# A nanobody against an aromatic helical surface of a DUF1569 protein

The binder covers a mostly helical patch on a DUF1569 domain-containing protein from Cyclobacteriaceae. Aromatic and aliphatic side chains make up much of this surface, with a few charged residues and a stretch of loop alongside. All structures and outcomes here come from computational prediction, and none from measurement.

Target sequence: MNKSIFDQNAVEEVISRVAKLNATDNAKWGRMTATEMLAHCNLAHQSILKAPKAEKDGGFKKWVTKLYFIYWMKEFPKGAKGPGRFDMKDKVDISLFEEEKSKYKHIIGKYAKLDQKLSGYHPRFGALSHKEWGVFVWRHADHHLRQFGL

Starting nanobody: EVQLVESGGGLVQPGRSLTLSCAASGFTSSNYIMGWYRQAPGKQRELVAAIFRELTYYADSVKGRFTISRDNAKNSIYLQMNSLRPEDTALYYCAIILGPRRTGSGIELWAYWGQGTQVTVSS

The two are predicted to dock like this:
């Protein structure tokens, strides 16, 4: 297991990197604007932090998929689609950039201050342990920051 | 060359136990997801159990009765089968689970199989 978003140093790194993002920056891959990437990430984090405890493991396929992506991969593949419910289907107005950026920094900060362990269900990986959530969230954040050269 | 050699099968009465062994050679098994599948006559091959490092997965039909384990020094995996039932009768295969592949609209798992060892549970 690599970095976890539950480490204070990891949170500070993500916040420092996103602070360098400008509204007009272009993605190195994919179709999202900087504002859309922030909105996408904010929706994902809200869903992860609000998720109820997973009741089922999701089956063998998802268990194997989890092992390959969480334990073997150091970073997400470029151009890979995320779960459909986190995709931005509509354009997000560039005028919302500063609002989404402020929200992003606030939400990322919550991971270092959790009073309960994460135990939710991921649509592709099934039930994740608290430790596995920490790795996933870090890699998700790192992936999108790298998407914008950060 | 990759080889998987299963052993330990046999004929046993219901309620008894068996331990299956799988000796791996030509690769380091601890670097892969390893598992046991079984195929009864006229049925599809089905997952029994899988292991990667300390992480395990069991089919619902065997939870609490079967235990998968690993000995890295011997490059081997094992299946302890307790409280055997006639419906556990099958050819049991050791496998390397080679990972998910994206196909069409879904994800498929690929596996490399050994030759199998027969387990027969009958009075």
């Amino acid at each position: 297991m690599n970095k976890s978003i539950f480490d204070q140093n990891a949170v500070e790194e993500v916040i420092s990197r996103v602070a360098k993002l400008n509204a007009t920056d272009n993605a190195k891959w994919g179709r999202m604007t900087a504002t859309e990437m922030l909105a996408h990430c904010n929706l994902a984090h809200q869903s992860i932090l609000k998720a109820p405890k997973a009741e089922k493991d999701g089956g063998f396929k998802k268990w194997v998929t989890k092992l390959y992506f969480i334990y073997w991969m150091k970073e997400f593949p470029k151009g890979a689609k995320g779960p459909g419910r986190f995709d931005m289907k509509d354009k997000v107005d560039i005028s919302l950039f500063e609002e989404e950026k402020s929200k992003y920094k606030h939400i990322i900060g919550k991971y270092a201050k959790l009073d309960q362990k994460l135990s939710g269900y991921h649509p592709r990986f099934g039930a994740l342990s608290h430790k596995e959530w920490g790795v996933f969230v870090w890699r998700h954040a790192d992936h999108h920051l790298r998407q914008f050269g950060l | 060359e990759v080889q998987l050699v299963e052993s330990g099968g046999g004929l046993v009465q219901p309620g008894r136990s068996l331990t299956l062994s799988c000796a791996a050679s030509g690769f380091t098994s601890s670097n892969y997801i390893m598992g046991w599948y079984r195929q009864a006559p006229g049925k599809q091959r089905e997952l029994v159990a899988a292991i990667f490092r300390e992480l395990t997965y069991y089919a619902d039909s065997v939870k609490g009765r079967f235990t998968i384990s690993r000995d890295n020094a011997k490059n081997s995996i094992y299946l302890q089968m307790n409280s055997l039932r006639p419906e556990d009768t099958a050819l049991y295969y050791c496998a390397i689970i080679l990972g998910p592949r994206r196909t069409g609209s879904g994800i498929e798992l690929w596996a490399y199989w050994g030759q199998g060892t027969q387990v027969t549970v009958s009075s």

Numbering is sequential along each chain, not by an antibody scheme. A script chooses the mutations, all in the binder, and applies them to the working design, the best one so far.

## CDR2 and CDR1 around target W63

Variant 1 changes I to V at position 51, Y to F at position 57 and R to D at position 102. I51 grazes target W63, and R102 has no stable partner. Y57 lies against target D57, G59, F60 and W63 and hydrogen-bonds to the F60 backbone. Predicted binding is essentially unchanged, and the starting design stays. F57 loses the hydrogen bond and the D57 contact but keeps the rest, suggesting that the hydroxyl is dispensable here.

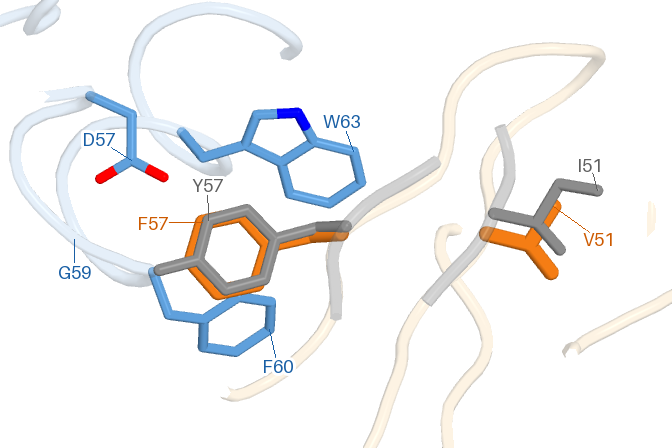
Y to F at position 57 and I to V at position 51, with old side chains gray, new ones orange, and target D57, G59, F60 and W63 blue. Here and below, any dashes link polar atoms that lie close in one sampled model; only those that persist from model to model count as bonds in the text.

Variant 2 changes I to L at position 33, a CDR1 site touching target W63, V64, L67 and W72. Computed binding goes up, and this becomes the working design. L33 keeps all but W72. Elsewhere, binder E108 gains a salt bridge to target K61, while binder A50 and I97 lose target W63 and V64, respectively. Moving the side chain's branch point may let the interface settle differently.

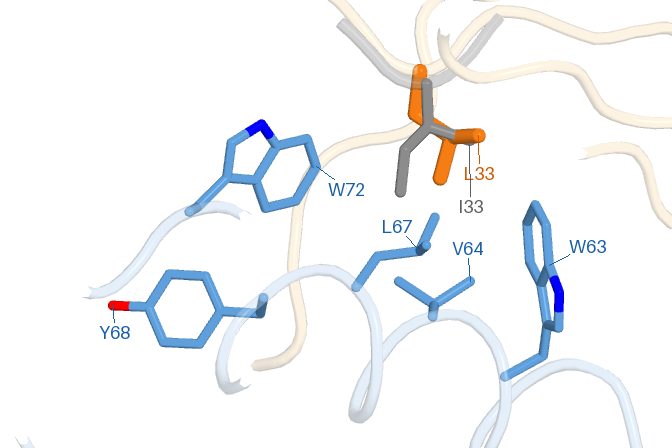
I to L at position 33, with target W63, V64, L67, Y68 and W72.

Variant 3 combines Y to N at position 32, L to V at position 33 and I to T at position 107. Y32 has no lasting contact, L33 meets target W63, V64 and L67, and the backbone of I107 in CDR3 hydrogen-bonds to target K61. The calculation favors the set, and all three mutations carry forward. V33 touches only target W72, and CDR3 lets go of K61. Binder A50, F52 and P100 gain contacts with target W63, Y71 and W72, respectively. Closer engagement of these aromatics may explain the gain, but no single mutation can be credited.

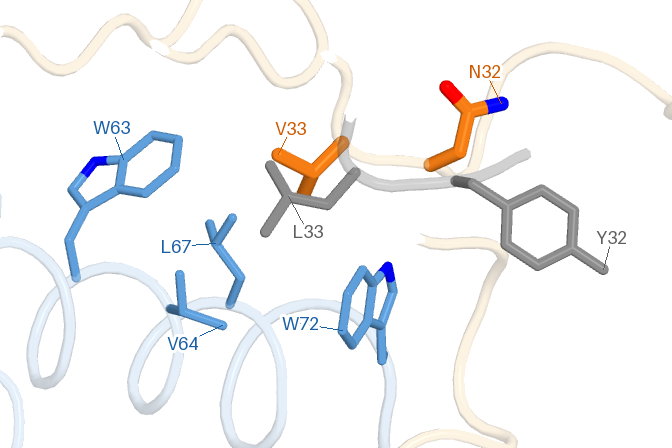
L to V at position 33 and Y to N at position 32, with target W63, V64, L67 and W72.

## CDR2 along the aromatic face

Variant 4 changes A to M at position 50, Y to V at position 57 and P to V at position 100. A50 and Y57 both rest on target F60 and W63, and P100 meets target W72. Predicted affinity is far lower, so the working design stands. The variant cannot be placed reliably on the target. Crowding at position 50 and loss of the ring at 57 are possible causes.

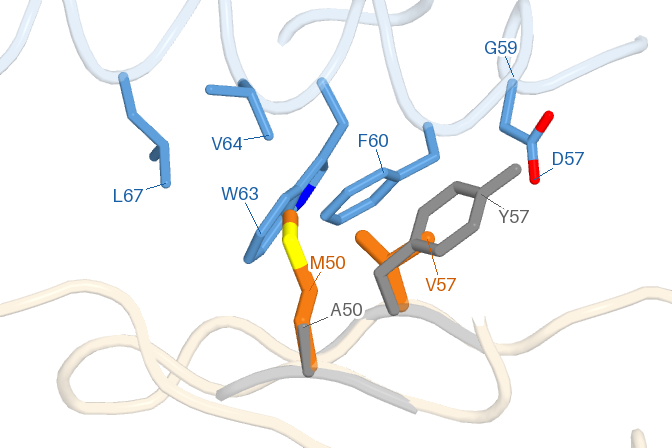
Y to V at position 57 and A to M at position 50, overlaid on the earlier pose near target G59, F60 and W63.

Variant 5 carries A to L at position 50, F to V at position 52 and R to N at position 102. A50 sits against target F60 and W63, F52 spans target L67, Y71 and W72, and R102 has no regular contact. This combination is strongly disfavored by the calculation and is dropped. Its placement is also uncertain. A larger residue at 50 is again suspect, though removing the ring at 52 could matter as much.

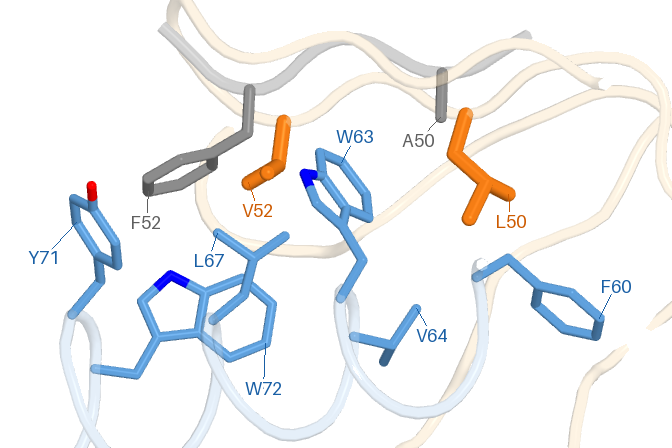
F to V at position 52 and A to L at position 50, with target F60, W63, L67, Y71 and W72.

Variant 6 changes N to D at position 31, F to H at position 52 and W to Y at position 110. N31 brushes target W72, F52 covers target L67, Y71 and W72, and W110 has no stable partner. Computed binding falls sharply, and nothing is kept. D31 still brushes W72 and Y110 stays unengaged, but H52 loses Y71 and binder P100 loses W72. The smaller, more polar histidine may suit this hydrophobic patch poorly.

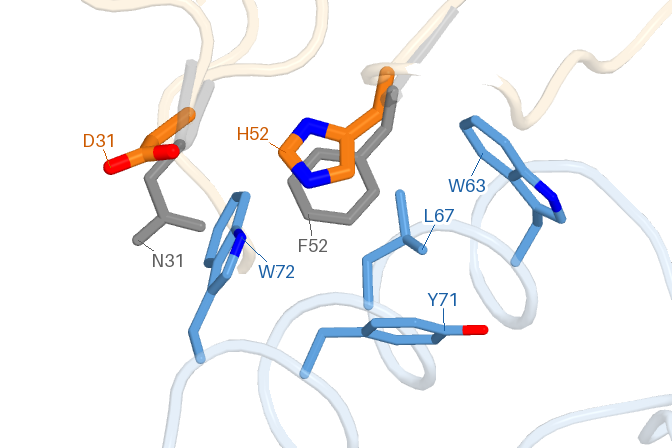
F to H at position 52 and N to D at position 31, with target W63, L67, Y71 and W72.

## CDR1 beside target W72

Variant 7 makes only the mutation N to D at position 31, at the fringe of target W72. Predicted binding is about the same, and the working design keeps N31. D31 makes a backbone hydrogen bond with W72, and binder Y57 gains a hydrogen bond to target D57, without evident benefit. This points to position 52, or possibly 110, for the loss in variant 6.

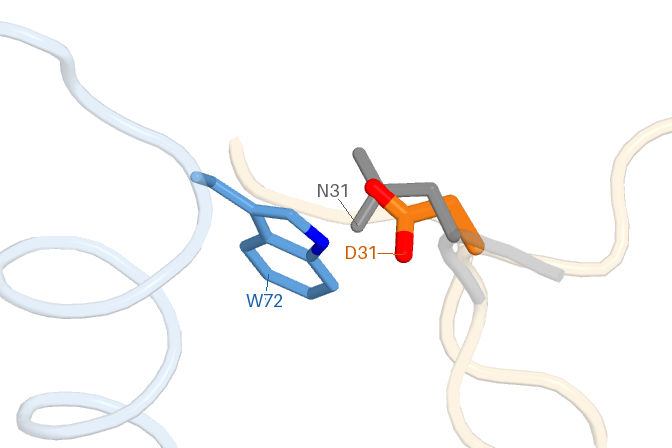
N to D at position 31, beside target W72.

Variant 8 changes N to S at position 31, the same glancing contact with target W72. The mutation is predicted to weaken binding and is set aside. S31 still grazes W72, but CDR3 shifts: P100 leaves W72, while I97, T107 and L109 pick up target V64, K61 and F60, respectively. The contacts at position 31 do not explain the loss.

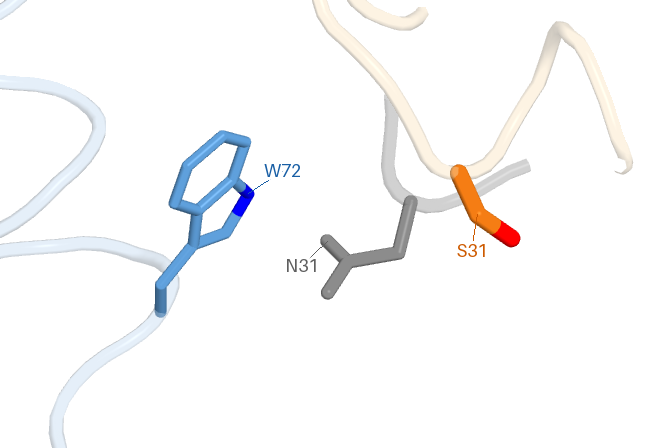
N to S at position 31, beside target W72.

## CDR2 from target F60 to Y71

Variant 9 changes Y to I at position 57, where the tyrosine covers target G59, F60 and W63 and bonds to the F60 backbone. Predicted affinity is lower, so Y57 stays. I57 touches the same residues without the hydrogen bond, and a close approach between the like charges of binder D60 and target D57 disappears. Since phenylalanine also lacks that bond and is tolerated in variant 1, the flat ring is probably what counts.

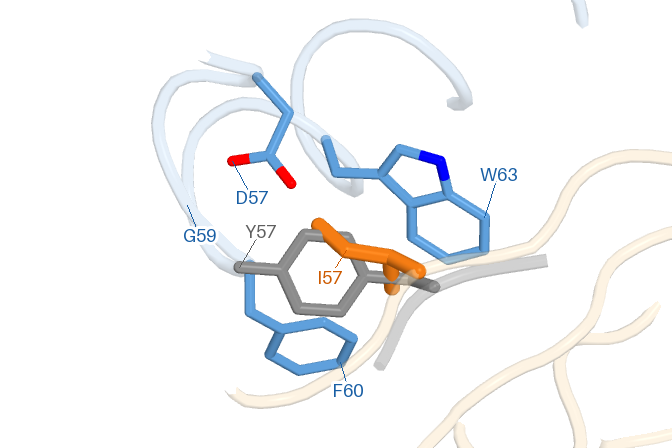
Y to I at position 57, with target D57, G59, F60 and W63.

Variant 10 combines F to L at position 52, Y to F at position 57 and P to L at position 100. F52 contacts target L67, Y71 and W72, Y57 lies over the region around target F60, and P100 meets target W72. Predicted binding is greatly reduced, and the set is discarded. L100 keeps W72 and F57 keeps its packing without the hydrogen bond, but L52 no longer reaches Y71. Histidine loses that same contact, suggesting that phenylalanine's reach matters, although neither variant isolates it.

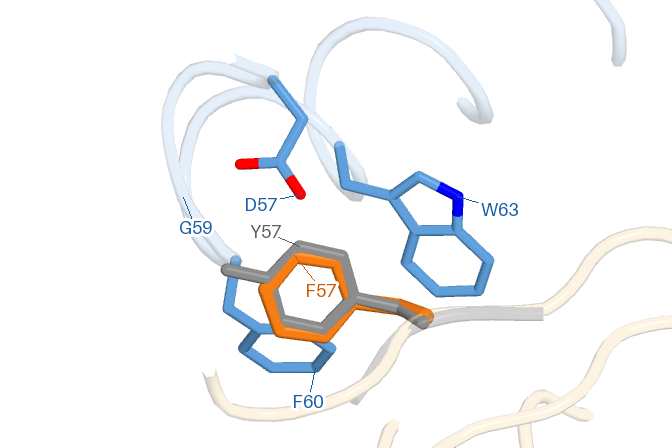
Y to F at position 57, with target D57, G59, F60 and W63.

Variant 11 changes L to D at position 55, I to L at position 97 and R to K at position 102. L55 leans on target Y71, I97 skims target W72, and R102 has no persistent contact. The calculation strongly disfavors the variant, leaving the working design in place. D55 trades Y71 for packing and a hydrogen bond with target W63 and a salt bridge to target K66, but sits near target E132. Neither L97 nor K102 engages steadily. Charge repulsion and lost hydrophobic cover may outweigh the new polar bonds.

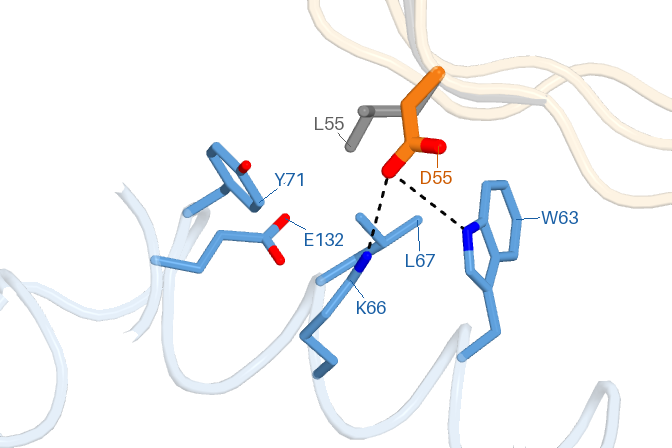
L to D at position 55, with target W63, K66, L67, Y71 and E132.

## The CDRs around target L67 and Y68

Variant 12 changes V to L at position 33, where valine touches only target W72. Computed binding hardly moves, and V33 remains. L33 reaches target W63, V64 and L67 as well as W72, so broader contact alone is not enough. The gain in variant 3 therefore probably depends on the mutations at 32, 107 or both.

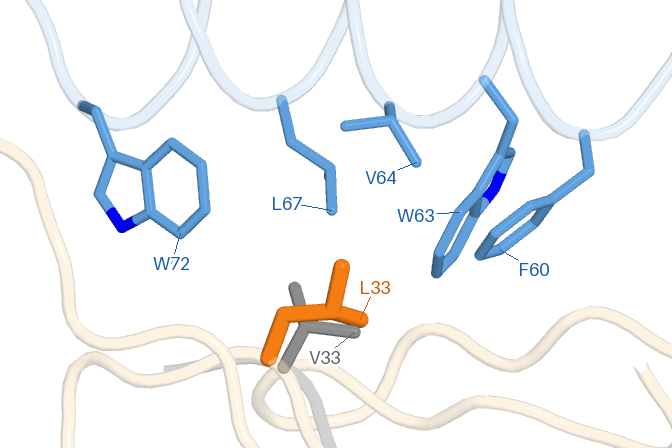
V to L at position 33, with target F60, W63, V64, L67 and W72.

Variant 13 carries N to F at position 31, V to W at position 33 and W to R at position 110. N31 grazes target W72, V33 rests on it, and W110 has no lasting contact. The mutations are predicted to strengthen binding, and all enter the working design. F31 lies against target L67, Y68, Y71 and W72. W33 covers target F60, V64 and L67 and hydrogen-bonds to Y68, while R110 stays unengaged. Binder F52 trades target W72 for W63, and binder L109 gains Y68. The new rings plausibly bury more of the hydrophobic face, though the three mutations are not separated here.

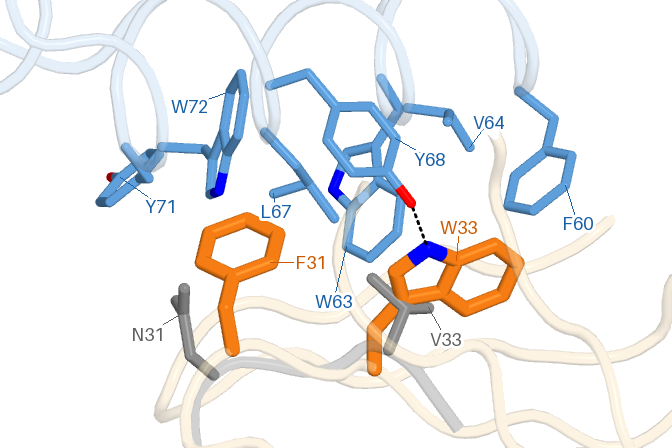
V to W at position 33 and N to F at position 31, with target F60, V64, L67, Y68, Y71 and W72.

Variant 14 changes F to Y at position 31, A to K at position 50 and I to Y at position 51. F31 contacts target L67, Y68, Y71 and W72, A50 abuts target F60 and W63, and I51 brushes W63. Computed binding goes down steeply, and none is retained. No dependable pose emerges. A long, charged lysine against aromatic rings is a plausible liability.

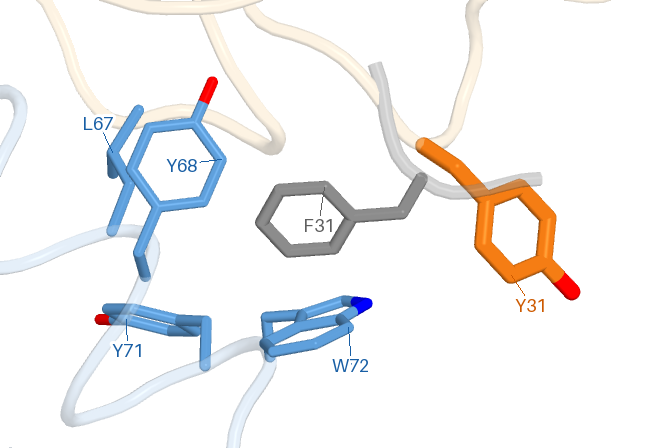
F to Y at position 31, overlaid on the earlier pose with target L67, Y68, Y71 and W72.

Variant 15 combines F to Y at position 52, Y to Q at position 57 and L to V at position 109. F52 meets target W63, L67 and Y71, Y57 covers target G59, F60 and W63, and L109 touches target Y68. Predicted affinity is much lower, so the working design holds. The modelled complex is too uncertain to show contacts. Losing the ring at 57 fits variant 9, but the other mutations may contribute.

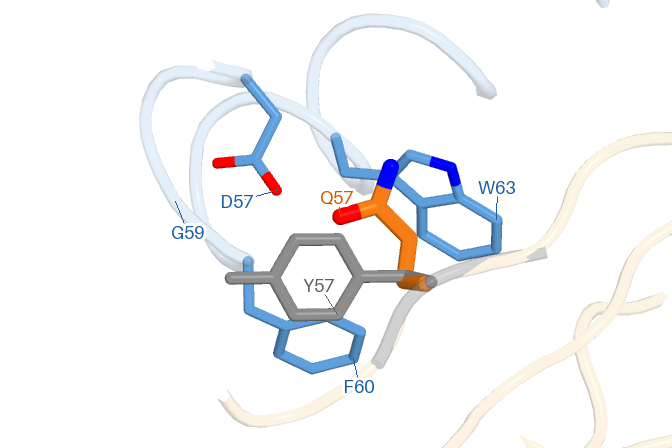
Y to Q at position 57, overlaid on the earlier pose with target D57, G59, F60 and W63.

Variant 16 changes F to D at position 31, whose ring sits among target L67, Y68, Y71 and W72. Predicted binding is reduced, and F31 stays. D31 offers only a hydrogen bond to W72. Binder W33, F52 and L109 also gain contact with W72, and W33 loses its bond to Y68. This single mutation supports a contribution from F31, probably through hydrophobic packing that aspartate cannot supply.

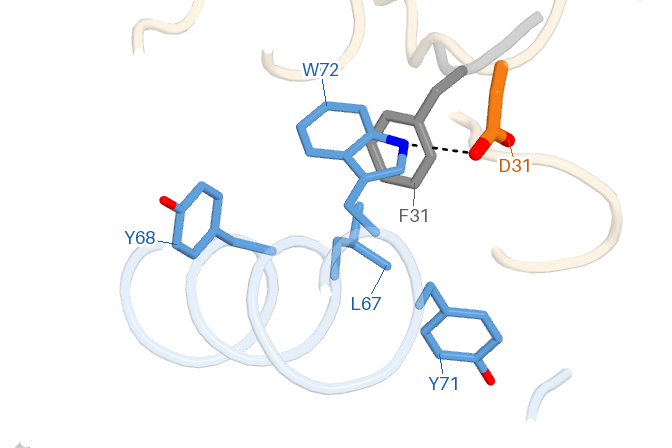
F to D at position 31, with target L67, Y68, Y71 and W72.

Variant 17 changes F to W at position 31, L to D at position 55 and P to I at position 100. F31 occupies the same patch, sharing target Y71 with L55 and target Y68 and W72 with P100. The set is predicted to weaken binding greatly and is not adopted. Without a trustworthy pose the cause is unclear, though D55 is shared with variant 11.

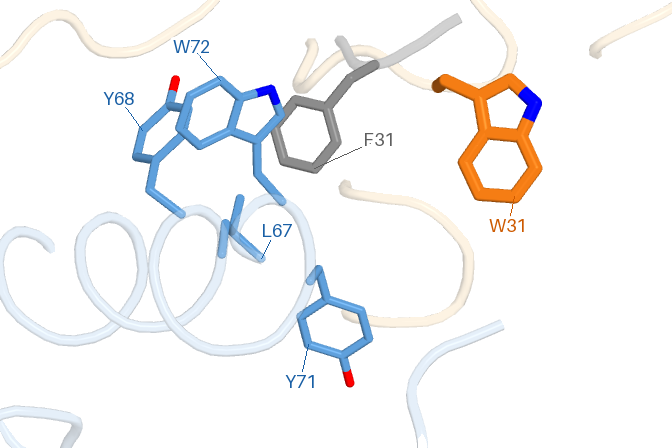
F to W at position 31, overlaid on the earlier pose with target L67, Y68, Y71 and W72.

## The whole interface

Variant 13 is the best design overall, with a confidently modelled interface and far higher predicted affinity than the start. It differs from the starting nanobody by F31, N32, W33, T107 and R110.

Final sequence: EVQLVESGGGLVQPGRSLTLSCAASGFTSSFNWMGWYRQAPGKQRELVAAIFRELTYYADSVKGRFTISRDNAKNSIYLQMNSLRPEDTALYYCAIILGPRRTGSGTELRAYWGQGTQVTVSS

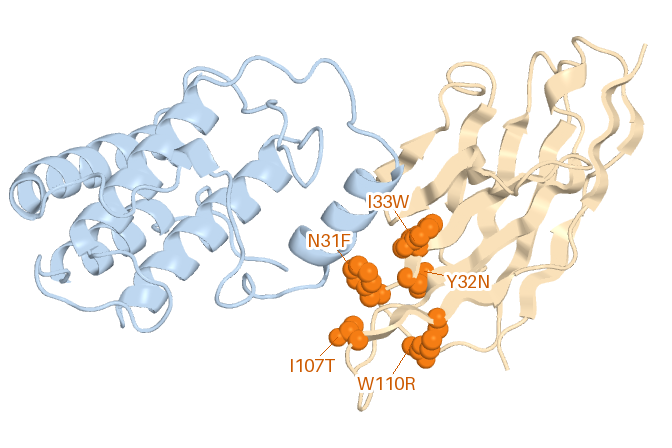
The final complex, with the target pale blue, the binder pale orange and side chains that differ from the start as orange spheres.

The predictions favor a binder that meets this helical face with aromatic and other hydrophobic side chains. In CDR1, that means F31 over target L67, Y68, Y71 and W72, together with W33 reaching toward F60 and bonding to Y68. Position 33 accepts several hydrophobic residues, and tryptophan is never tested alone. In CDR2, the calculation prefers a ring at 57 against target F60 and W63. Evidence from combined mutations also supports a small A50, F52 reaching target Y71, and a nonpolar L55. Binder P100 and L109 on target Y68, L47 on target F60, and a salt bridge from binder K63 to target D57 complete the modelled interface.

The predictions argue against replacing F31 with aspartate or removing the ring at 57 and, less directly, against bulk at 50, substitutes for F52 and negative charge at 55. On this surface, new hydrogen bonds and salt bridges do not appear to make up for lost hydrophobic packing.